# Editing an antibody against a Shimia gijangensis DUF6455 protein

The starting design is an antibody Fv facing a largely helical site on a DUF6455 domain-containing protein from Shimia gijangensis.

Target: MKDVKKPKGYIGLMERMAEHMGIDLTQCQDELGISPFTIERMMEKCSACGESADCVSILSQPQTADSEQPPSYCCNRKVLMHLARSTAKSD

Starting design: VH: EVQLVESGAEVKKPGASVKVSCKASGYTFIGYFIHWVRQAPGQRLEWMGWINPYSGRTKYSQKFQDRVTITRDTSASTAYMELSSLRSEDTAIYYCARLNSYLDFETARIIALTFDYWGQGTLVTVSS VL: QSALTQPASVSGSPGQSITISCTGTSSEIGDHDYVSWFQQHPGKAPKLMLYDVSKRASGVSSRFSGSKSGNTASLTISGLQAEDEADYYCSSLAKKGRWVFGGGTKLTVL

Predicted structure:
Amino acid sequence: MKDVKKPKGYIGLMERMAEHMGIDLTQCQDELGISPFTIERMMEKCSACGESADCVSILSQPQTADSEQPPSYCCNRKVLMHLARSTAKSD
Amino acid sequence: EVQLVESGAEVKKPGASVKVSCKASGYTFIGYFIHWVRQAPGQRLEWMGWINPYSGRTKYSQKFQDRVTITRDTSASTAYMELSSLRSEDTAIYYCARLNSYLDFETARIIALTFDYWGQGTLVTVSS
Amino acid sequence: QSALTQPASVSGSPGQSITISCTGTSSEIGDHDYVSWFQQHPGKAPKLMLYDVSKRASGVSSRFSGSKSGNTASLTISGLQAEDEADYYCSSLAKKGRWVFGGGTKLTVL
């Protein structure tokens, strides 16, 4: 997301995970009125995650049917899964 | 403490343009979408569009998309709505409103997605 | 025309209850809960009364309640008072990030 302030040390893993899951975060933000502060909070949760090495490893693999599920430790798991379902049904 | 203060009334001739300002205070301006809604005398509220003040991205009503431009100045905490090619039927009160949005991370639900604060309204009169 | 459908007017006597309906499509009303109600007195900006179908905004009397069934949302005002005389609008999130208001309802007390 280019429309929010990024936390110090944030390396973009939340955005990469969303892309890996097939989510267009900008479209979701526009269509649901998601506040830039909510996106900032998602990034803050991600930047505080202790599992970045495992997350990077997952993101280096090809997309599969399981790509719609973030790892169980992901602080944004429930939100990302909800957005993935909403994006898939947006017709 | 949250306030949206709009610019003063305008009188315009057909074919002109008008630009209404909406100055925000009491909160962090770039954190909330600003919407514009108009109301002709005795008529309903009519949604015109929104701006994400952080990015500058906009969405417009299909009715107004050819004539409306919504902008902002983040250093002044101010949103603007410009309507061009004015006609007499554009005579209306123009409101800005803040869109609230709270995401509950436990349920993944967006809560209180609504217009919680409104400007006082700006009367624009279009007469020949 | 894409406005949500409301009755043009409703009336009631002090102390009575009234209900104002707001009908749209499934994508506007039925499939989500982002429905709000606004009160507007003459010459004033709209004031948020209810959000998320049934949640009262801060400071709003418990006489105001909301519900939804299918594609119709409802605002109910119990114990009508003279100050409730106003115009009432519903709003909702529409497709592709657009928003819609209802046509408005004039409430007359007495």

Nothing here has been made or tested: the structures and binding effects are all computed. Numbering runs sequentially along each chain. Binder positions are marked VH or VL, and unmarked residues belong to the target.

VH makes most of the contacts. Its CDR-H1 lies against Gly33, Ser35 and Phe37, while CDR-H2 meets Asp3, Asp30 and Pro36. The long CDR-H3 covers Leu32 to Ile34 and reaches the helical residues Thr38, Arg41, Met42, Lys45, Lys78 and Val79. VL Leu93 rests on Leu32.

Each variant is compared with the reference, the best design so far, which is initially the starting design.

## 1. VH 54 and 55

Problem: In CDR-H2, VH Tyr54 contacts Asp3, Val4 and Pro36 and hydrogen-bonds to the Lys5 backbone, while VH Ser55 touches Asp3. What do VH p.Tyr54Arg and p.Ser55Arg do?

Solution: The pair is predicted to impair binding. VH Arg55 forms a salt bridge with Asp3, but VH Arg54 touches only Asp3. The new charge pair may not repay the lost packing.

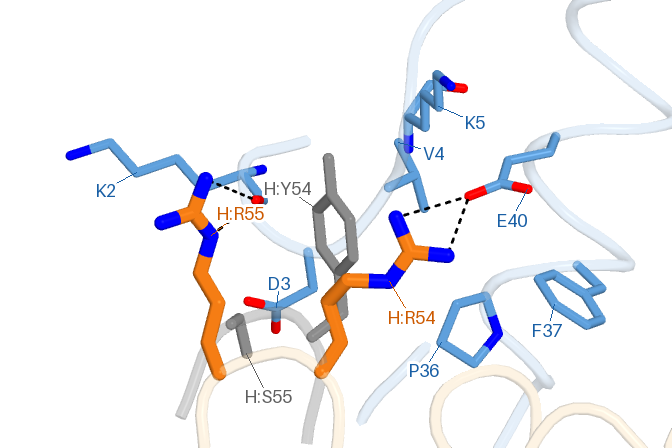
VH p.Tyr54Arg and p.Ser55Arg near Asp3, Val4 and Pro36, with old side chains gray, new ones orange and target residues blue. Each close-up shows one of several predicted models, with close polar atoms joined by dashes; a bond that most other predictions lack is treated as absent in the text.

## 2. VH 32, 52, 55 and 103

Problem: VH Tyr32 grazes Phe37, VH Asn52 grazes Gln29 and Pro36, VH Ser55 touches Asp3, and VH Leu103 lies on Thr38 and Val79. What follows from VH p.Tyr32Lys, p.Asn52Asp, p.Ser55Thr and p.Leu103Thr?

Solution: Predicted binding is greatly reduced, and the complex cannot be modelled reliably. Losing the leucine's hydrophobic bulk could matter, but no edit is isolated.

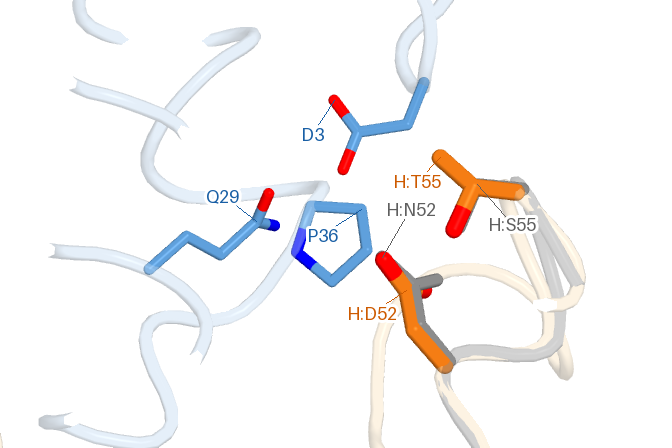
VH p.Asn52Asp and p.Ser55Thr overlaid on the reference pose near Asp3, Gln29 and Pro36.

## 3. VH 33, 57 and 105, VL 97

Problem: VH Phe33 covers Gly33, VH Arg57 touches Thr26 and pairs with Asp30, and VH Phe105 lies across Arg41, Met42, Lys45 and Val79. VL Gly97 skims Asp30 and Glu31. How do VH p.Phe33Tyr, p.Arg57Gln and p.Phe105Asp fare with VL p.Gly97Phe?

Solution: They are predicted to destabilize the complex severely, leaving its arrangement uncertain. Removing a salt bridge and placing a charge by Met42 and Val79 are both plausible causes.

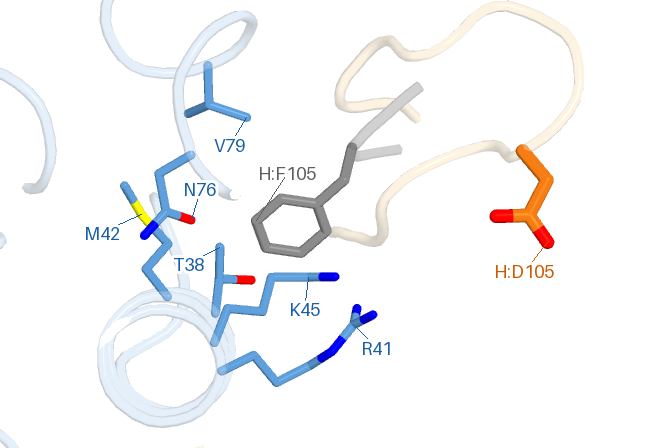
VH p.Phe105Asp overlaid on the reference pose near Arg41, Met42, Lys45 and Val79.

## 4. VH 110

Problem: VH Ile110 in CDR-H3 sits against Leu32 and Ile34. What does VH p.Ile110Met change?

Solution: Predicted binding is essentially unchanged. Methionine keeps only the Ile34 contact, so hydrophobic character may matter more than exact shape.

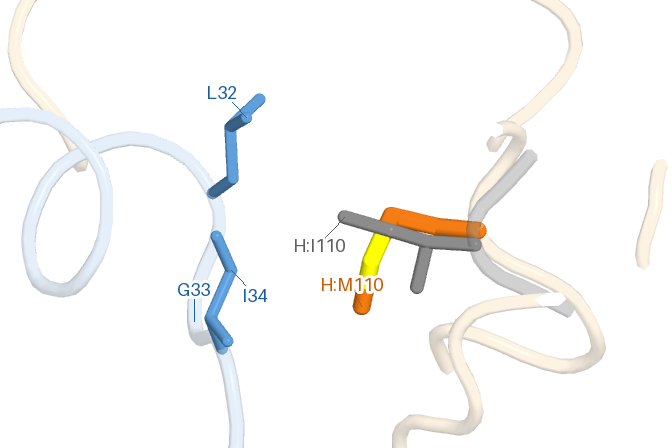
VH p.Ile110Met beside Leu32 and Ile34.

## 5. VH 32 and 55

Problem: VH Tyr32 brushes Phe37, and VH Ser55 rests on Asp3. What is the effect of VH p.Tyr32His and p.Ser55Asp?

Solution: The pair is predicted to be harmless. The histidine makes no lasting contact, and the aspartate approaches the like-charged Asp3. Perhaps the target's terminal loop is flexible enough to ease the repulsion.

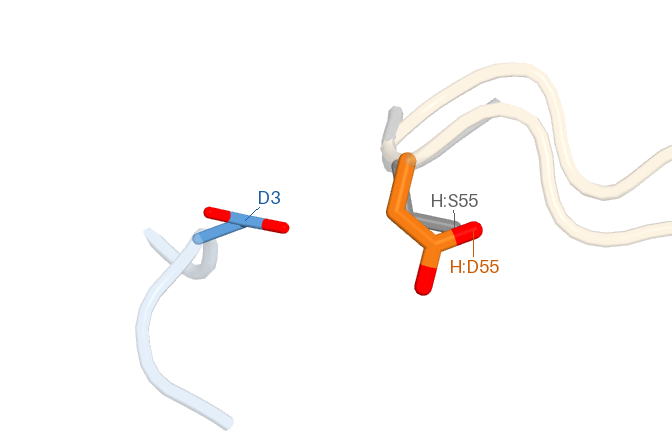
VH p.Ser55Asp beside Asp3.

## 6. VH 32 and 101

Problem: VH Tyr32 just reaches Phe37, and VH Ser101 hydrogen-bonds to the Gly33 backbone. What happens with VH p.Tyr32Phe and p.Ser101Tyr?

Solution: This variant is expected to be a much weaker binder, with no dependable pose. A ring may not fit where serine meets the backbone, although the other edit cannot be excluded.

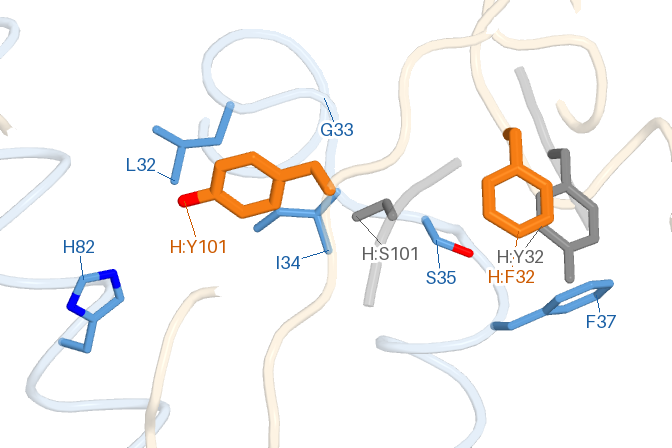
VH p.Ser101Tyr and p.Tyr32Phe near Gly33, Ile34 and Phe37.

## 7. VH 28, 99, 101 and 108

Problem: VH Thr28 touches Phe37, VH Leu99 and VH Ser101 meet Gly33, and VH Ala108 contacts Lys78 and Val79. What comes of VH p.Thr28Gly, p.Leu99His, p.Ser101Leu and p.Ala108Asn?

Solution: The set is predicted to be harmful. VH His99 bonds to the Leu32 backbone, and VH Leu101 trades the serine's hydrogen bond for packing on Leu32 and Ile34. VH Gly28 leaves Phe37, VH Asn108 loses Val79, and VH Phe105 loses Met42 and Val79. These losses probably outweigh the gains.

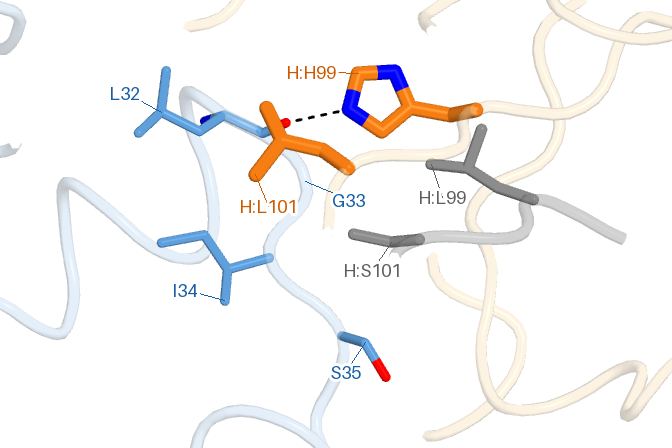
VH p.Ser101Leu and p.Leu99His along Leu32, Gly33 and Ile34.

## 8. VH 54

Problem: VH Tyr54 spans Asp3, Val4, Lys5 and Pro36. What does VH p.Tyr54Arg do alone?

Solution: The edit is predicted to be neutral. Arginine lies along Val4, Lys5 and Pro36, bonds to the Asp3 backbone and pairs with Glu40. Its long chain apparently substitutes for the ring, so the loss in variant 1 likely comes from VH Arg55 or the combination.

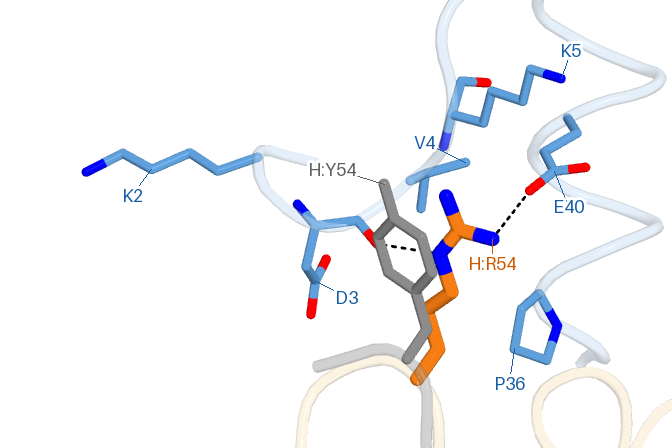
VH p.Tyr54Arg among Asp3, Val4, Pro36 and Glu40.

## 9. VH 32

Problem: VH Tyr32 in CDR-H1 makes only glancing contact with Phe37. How does VH p.Tyr32Ala fare?

Solution: It is predicted to improve binding, and this variant becomes the reference. Alanine has no steady target contact. Elsewhere, VH Arg109 and VL Tyr34 engage His82, while VH Leu103 and VH Phe105 lose some packing. Removing the ring may let the loops settle differently, but the contacts give no direct explanation.

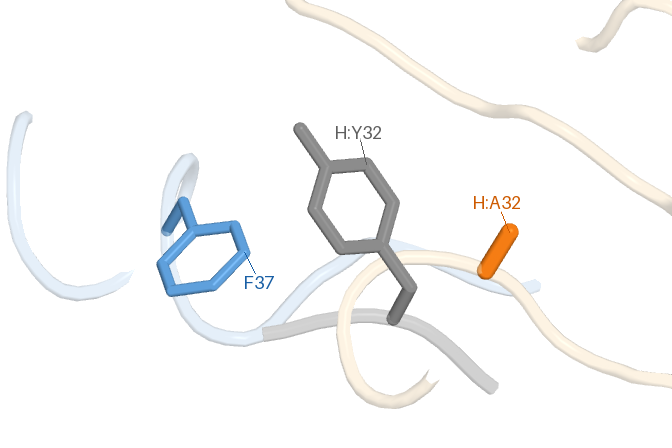
VH p.Tyr32Ala near Phe37.

## 10. VH 31, VL 34, 93 and 99

Problem: VH Gly31 skims Ser35 to Phe37. VL Tyr34 touches Leu32 and hydrogen-bonds to His82, VL Leu93 grazes Glu31 and Leu32, and VL Trp99 grazes Glu31. What results from VH p.Gly31Ala with VL p.Tyr34Gly, p.Leu93Val and p.Trp99Tyr?

Solution: Predicted binding is sharply reduced. VH Ala31 gains packing on Phe37, and VL Val93 and VL Tyr99 still graze Glu31. VL Gly34 gives up the tyrosine's contacts, making it the likeliest of the suspects.

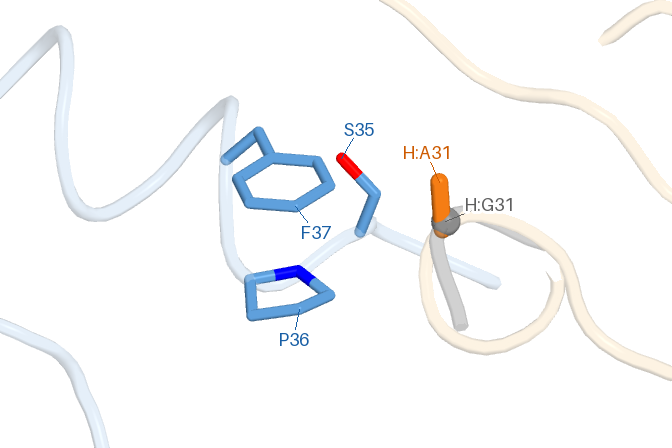
VH p.Gly31Ala beside Ser35, Pro36 and Phe37.

## 11. VH 110, VL 96

Problem: VH Ile110 now contacts Leu32, Ile34, Val79 and His82, and VL Lys96 brushes Glu31. What do VH p.Ile110Leu and VL p.Lys96Arg do?

Solution: Predicted binding stays about level. The leucine keeps only Ile34, but the arginine pairs with Asp91 and VH Ser101 adds backbone bonds to Gly33 and Ser35. Gains and losses may cancel.

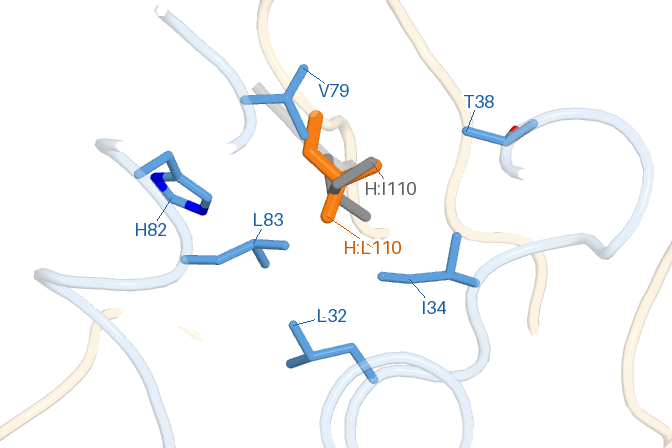
VH p.Ile110Leu near Leu32, Ile34, Val79 and His82.

## 12. VH 54 and 55

Problem: VH Tyr54 lies on Asp3, Val4 and Pro36 and bonds to the Asp3 backbone, while VH Ser55 touches Asp3. What follows from VH p.Tyr54Phe and p.Ser55His?

Solution: A weaker binder is expected. Phenylalanine preserves the packing but lacks the hydrogen bond, and histidine only skims Asp3, Gln29 and Asp30. Either the missing hydroxyl or the bulkier neighbor could be responsible.

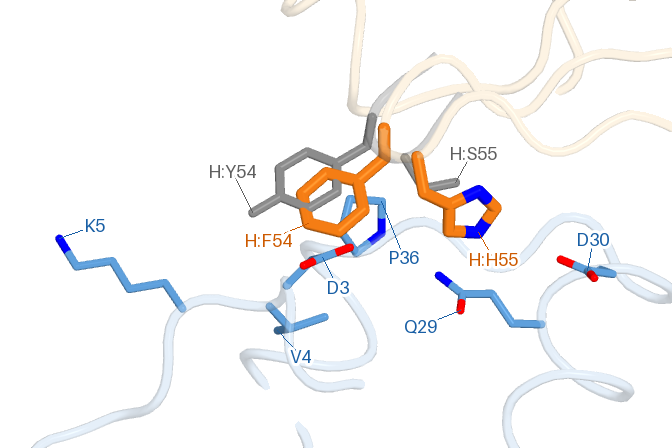
VH p.Tyr54Phe and p.Ser55His near Asp3, Val4, Asp30 and Pro36.

## 13. VH 33, 52 and 57, VL 99

Problem: VH Phe33 covers Asp30 and Gly33, and VH Arg57 bridges Asp3 and Asp30 while bonding to Gln29. VH Asn52 grazes Gln29, and VL Trp99 grazes Glu31. How do VH p.Phe33Tyr, p.Asn52Thr and p.Arg57Tyr fare with VL p.Trp99Arg?

Solution: They are predicted to impair binding badly, and no trustworthy pose emerges. As in variant 3, the arginine serving the acidic patch is gone, although both variants also share VH Tyr33.

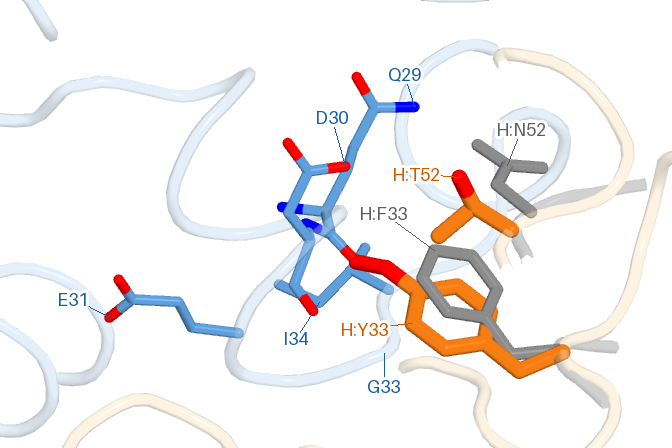
VH p.Phe33Tyr and p.Asn52Thr near Gln29, Asp30 and Gly33.

## 14. VH 50, 55 and 99, VL 97

Problem: VH Trp50 rests on Asp30 and VH Ser55 on Asp3. VH Leu99 brushes Leu32 and Gly33, and VL Gly97 brushes Glu31. What happens with VH p.Trp50Asn, p.Ser55Tyr and p.Leu99Gln plus VL p.Gly97Asn?

Solution: The combination is predicted to destabilize the complex greatly. VL Asn97 gains a backbone bond to Glu31, but VH Asn50 leaves Asp30, and VH Tyr55 and VH Gln99 touch the target only lightly. Poorer packing around Asp30 may contribute.

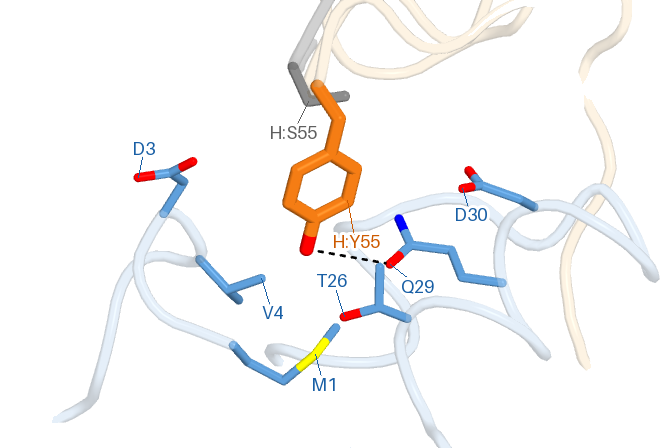
VH p.Ser55Tyr near Asp3, Gln29 and Asp30.

## 15. VH 30 and 110

Problem: VH Ile30 lies against Phe37, and VH Ile110 meets Leu32, Ile34, Val79 and His82. What do VH p.Ile30Thr and p.Ile110Leu change?

Solution: Together they are predicted to be harmless. Threonine only grazes Pro36 and Phe37, while leucine retains Leu32 and Ile34. Extra packing by VH Leu103 and VH Phe105 may compensate.

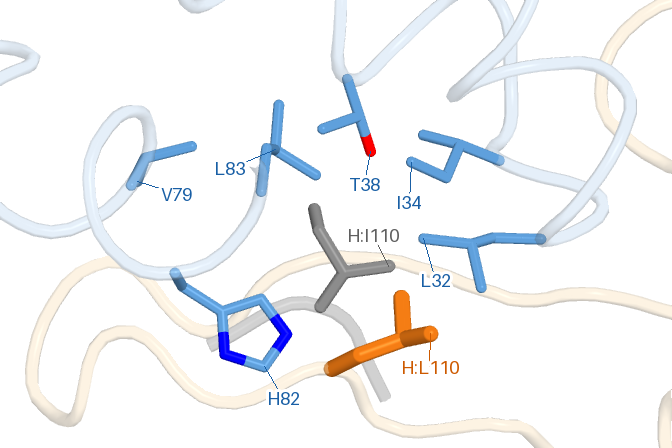
VH p.Ile110Leu near Leu32, Ile34 and His82.

## 16. VH 102, VL 93

Problem: VH Tyr102 skims Thr38, and VL Leu93 in CDR-L3 skims Glu31 and Leu32. What is the effect of VH p.Tyr102Glu with VL p.Leu93His?

Solution: This variant is expected to be a stronger binder and becomes the reference. The glutamate makes no lasting contact, while the histidine hydrogen-bonds to the Glu31 backbone. CDR-H3 also gains packing on Thr38, Lys45 and Val79. The new bond plausibly helps, though neither edit is tried alone.

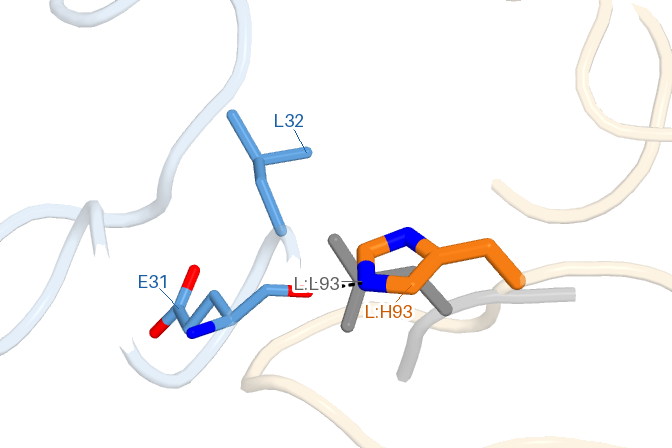
VL p.Leu93His beside Glu31 and Leu32.

## 17. VH 31, 33, 50 and 108

Problem: VH Gly31 skims Ser35 to Phe37, VH Phe33 covers Asp30 and Gly33, VH Trp50 touches Asp30, and VH Ala108 meets Lys78 and Val79. What comes of VH p.Gly31Ser, p.Phe33Tyr, p.Trp50His and p.Ala108Gly?

Solution: Predicted binding is improved, so all four edits enter the reference. VH Tyr33 hydrogen-bonds to Asp30 and the Gln29 backbone, VH Ser31 meets Phe37, and VH His50 stays on Asp30. VH Gly108 loosens its contacts, while VH Glu106 bonds to Lys78 through its backbone. Polar rings may suit the acidic patch, but the credit is shared. This result also points away from VH Tyr33 as the sole problem in variants 3 and 13.

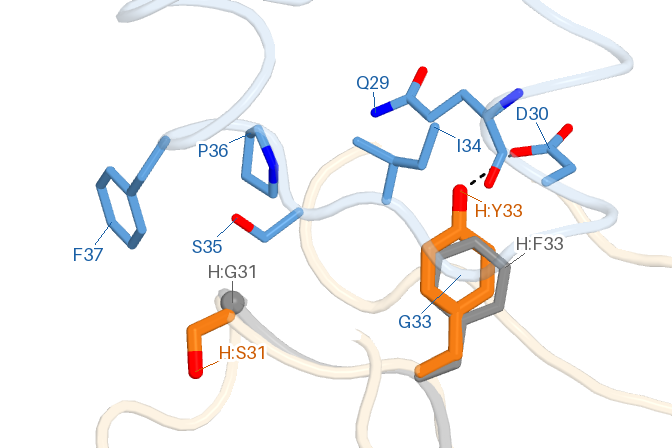
VH p.Phe33Tyr and p.Gly31Ser near Gln29, Asp30 and Phe37.

## 18. VH 105

Problem: VH Phe105 lies across Arg41, Met42 and Lys45. What does VH p.Phe105Leu do?

Solution: Predicted binding is about the same, and the reference stands. Leucine settles on Thr38 and Met42, suggesting that this hydrophobic contact does not require a ring.

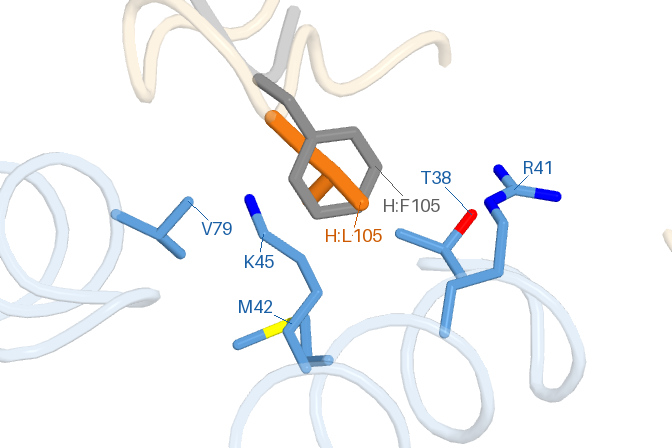
VH p.Phe105Leu near Thr38, Arg41, Met42 and Lys45.

## The resulting design

Variant 17 is the best overall, combining the edits of variants 9, 16 and 17. It is expected to be a far stronger binder than the starting design, and its interface is modelled with confidence.

Final design: VH: EVQLVESGAEVKKPGASVKVSCKASGYTFISAYIHWVRQAPGQRLEWMGHINPYSGRTKYSQKFQDRVTITRDTSASTAYMELSSLRSEDTAIYYCARLNSELDFETGRIIALTFDYWGQGTLVTVSS VL: QSALTQPASVSGSPGQSITISCTGTSSEIGDHDYVSWFQQHPGKAPKLMLYDVSKRASGVSSRFSGSKSGNTASLTISGLQAEDEADYYCSSHAKKGRWVFGGGTKLTVL

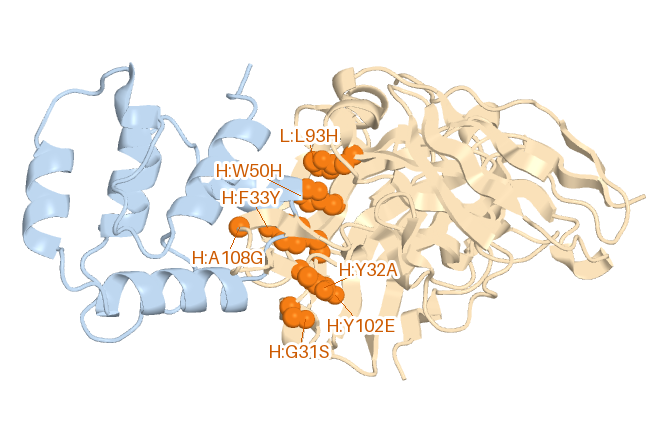
The final complex, with the target pale blue, the binder pale orange and side chains that differ from the start as orange spheres.

## What this target wants

Around Asp3, Gln29 and Asp30, the predictions favor a positive charge at VH 57 and hydrogen-bond donors such as VH Tyr33, with a ring at VH 50. VH 54 suits a side chain that both packs and hydrogen-bonds, either tyrosine or arginine. The backbone from Glu31 to Gly33 offers bonding partners for VL His93 and the small VH Ser101.

The predictions also favor hydrophobic side chains at VH 103, 105 and 110, against Leu32, Ile34, Thr38, Met42 and Val79, with latitude in shape at the last two positions. VH 28, 30 and 31 cover Phe37, and VH 32 does better with alanine than tyrosine.

They discourage bulk at VH 55 or 101, polar replacements at VH 103 or 105, and the loss of VH Arg57 or VL Tyr34. These cautions remain tentative because each comes from variants carrying several edits.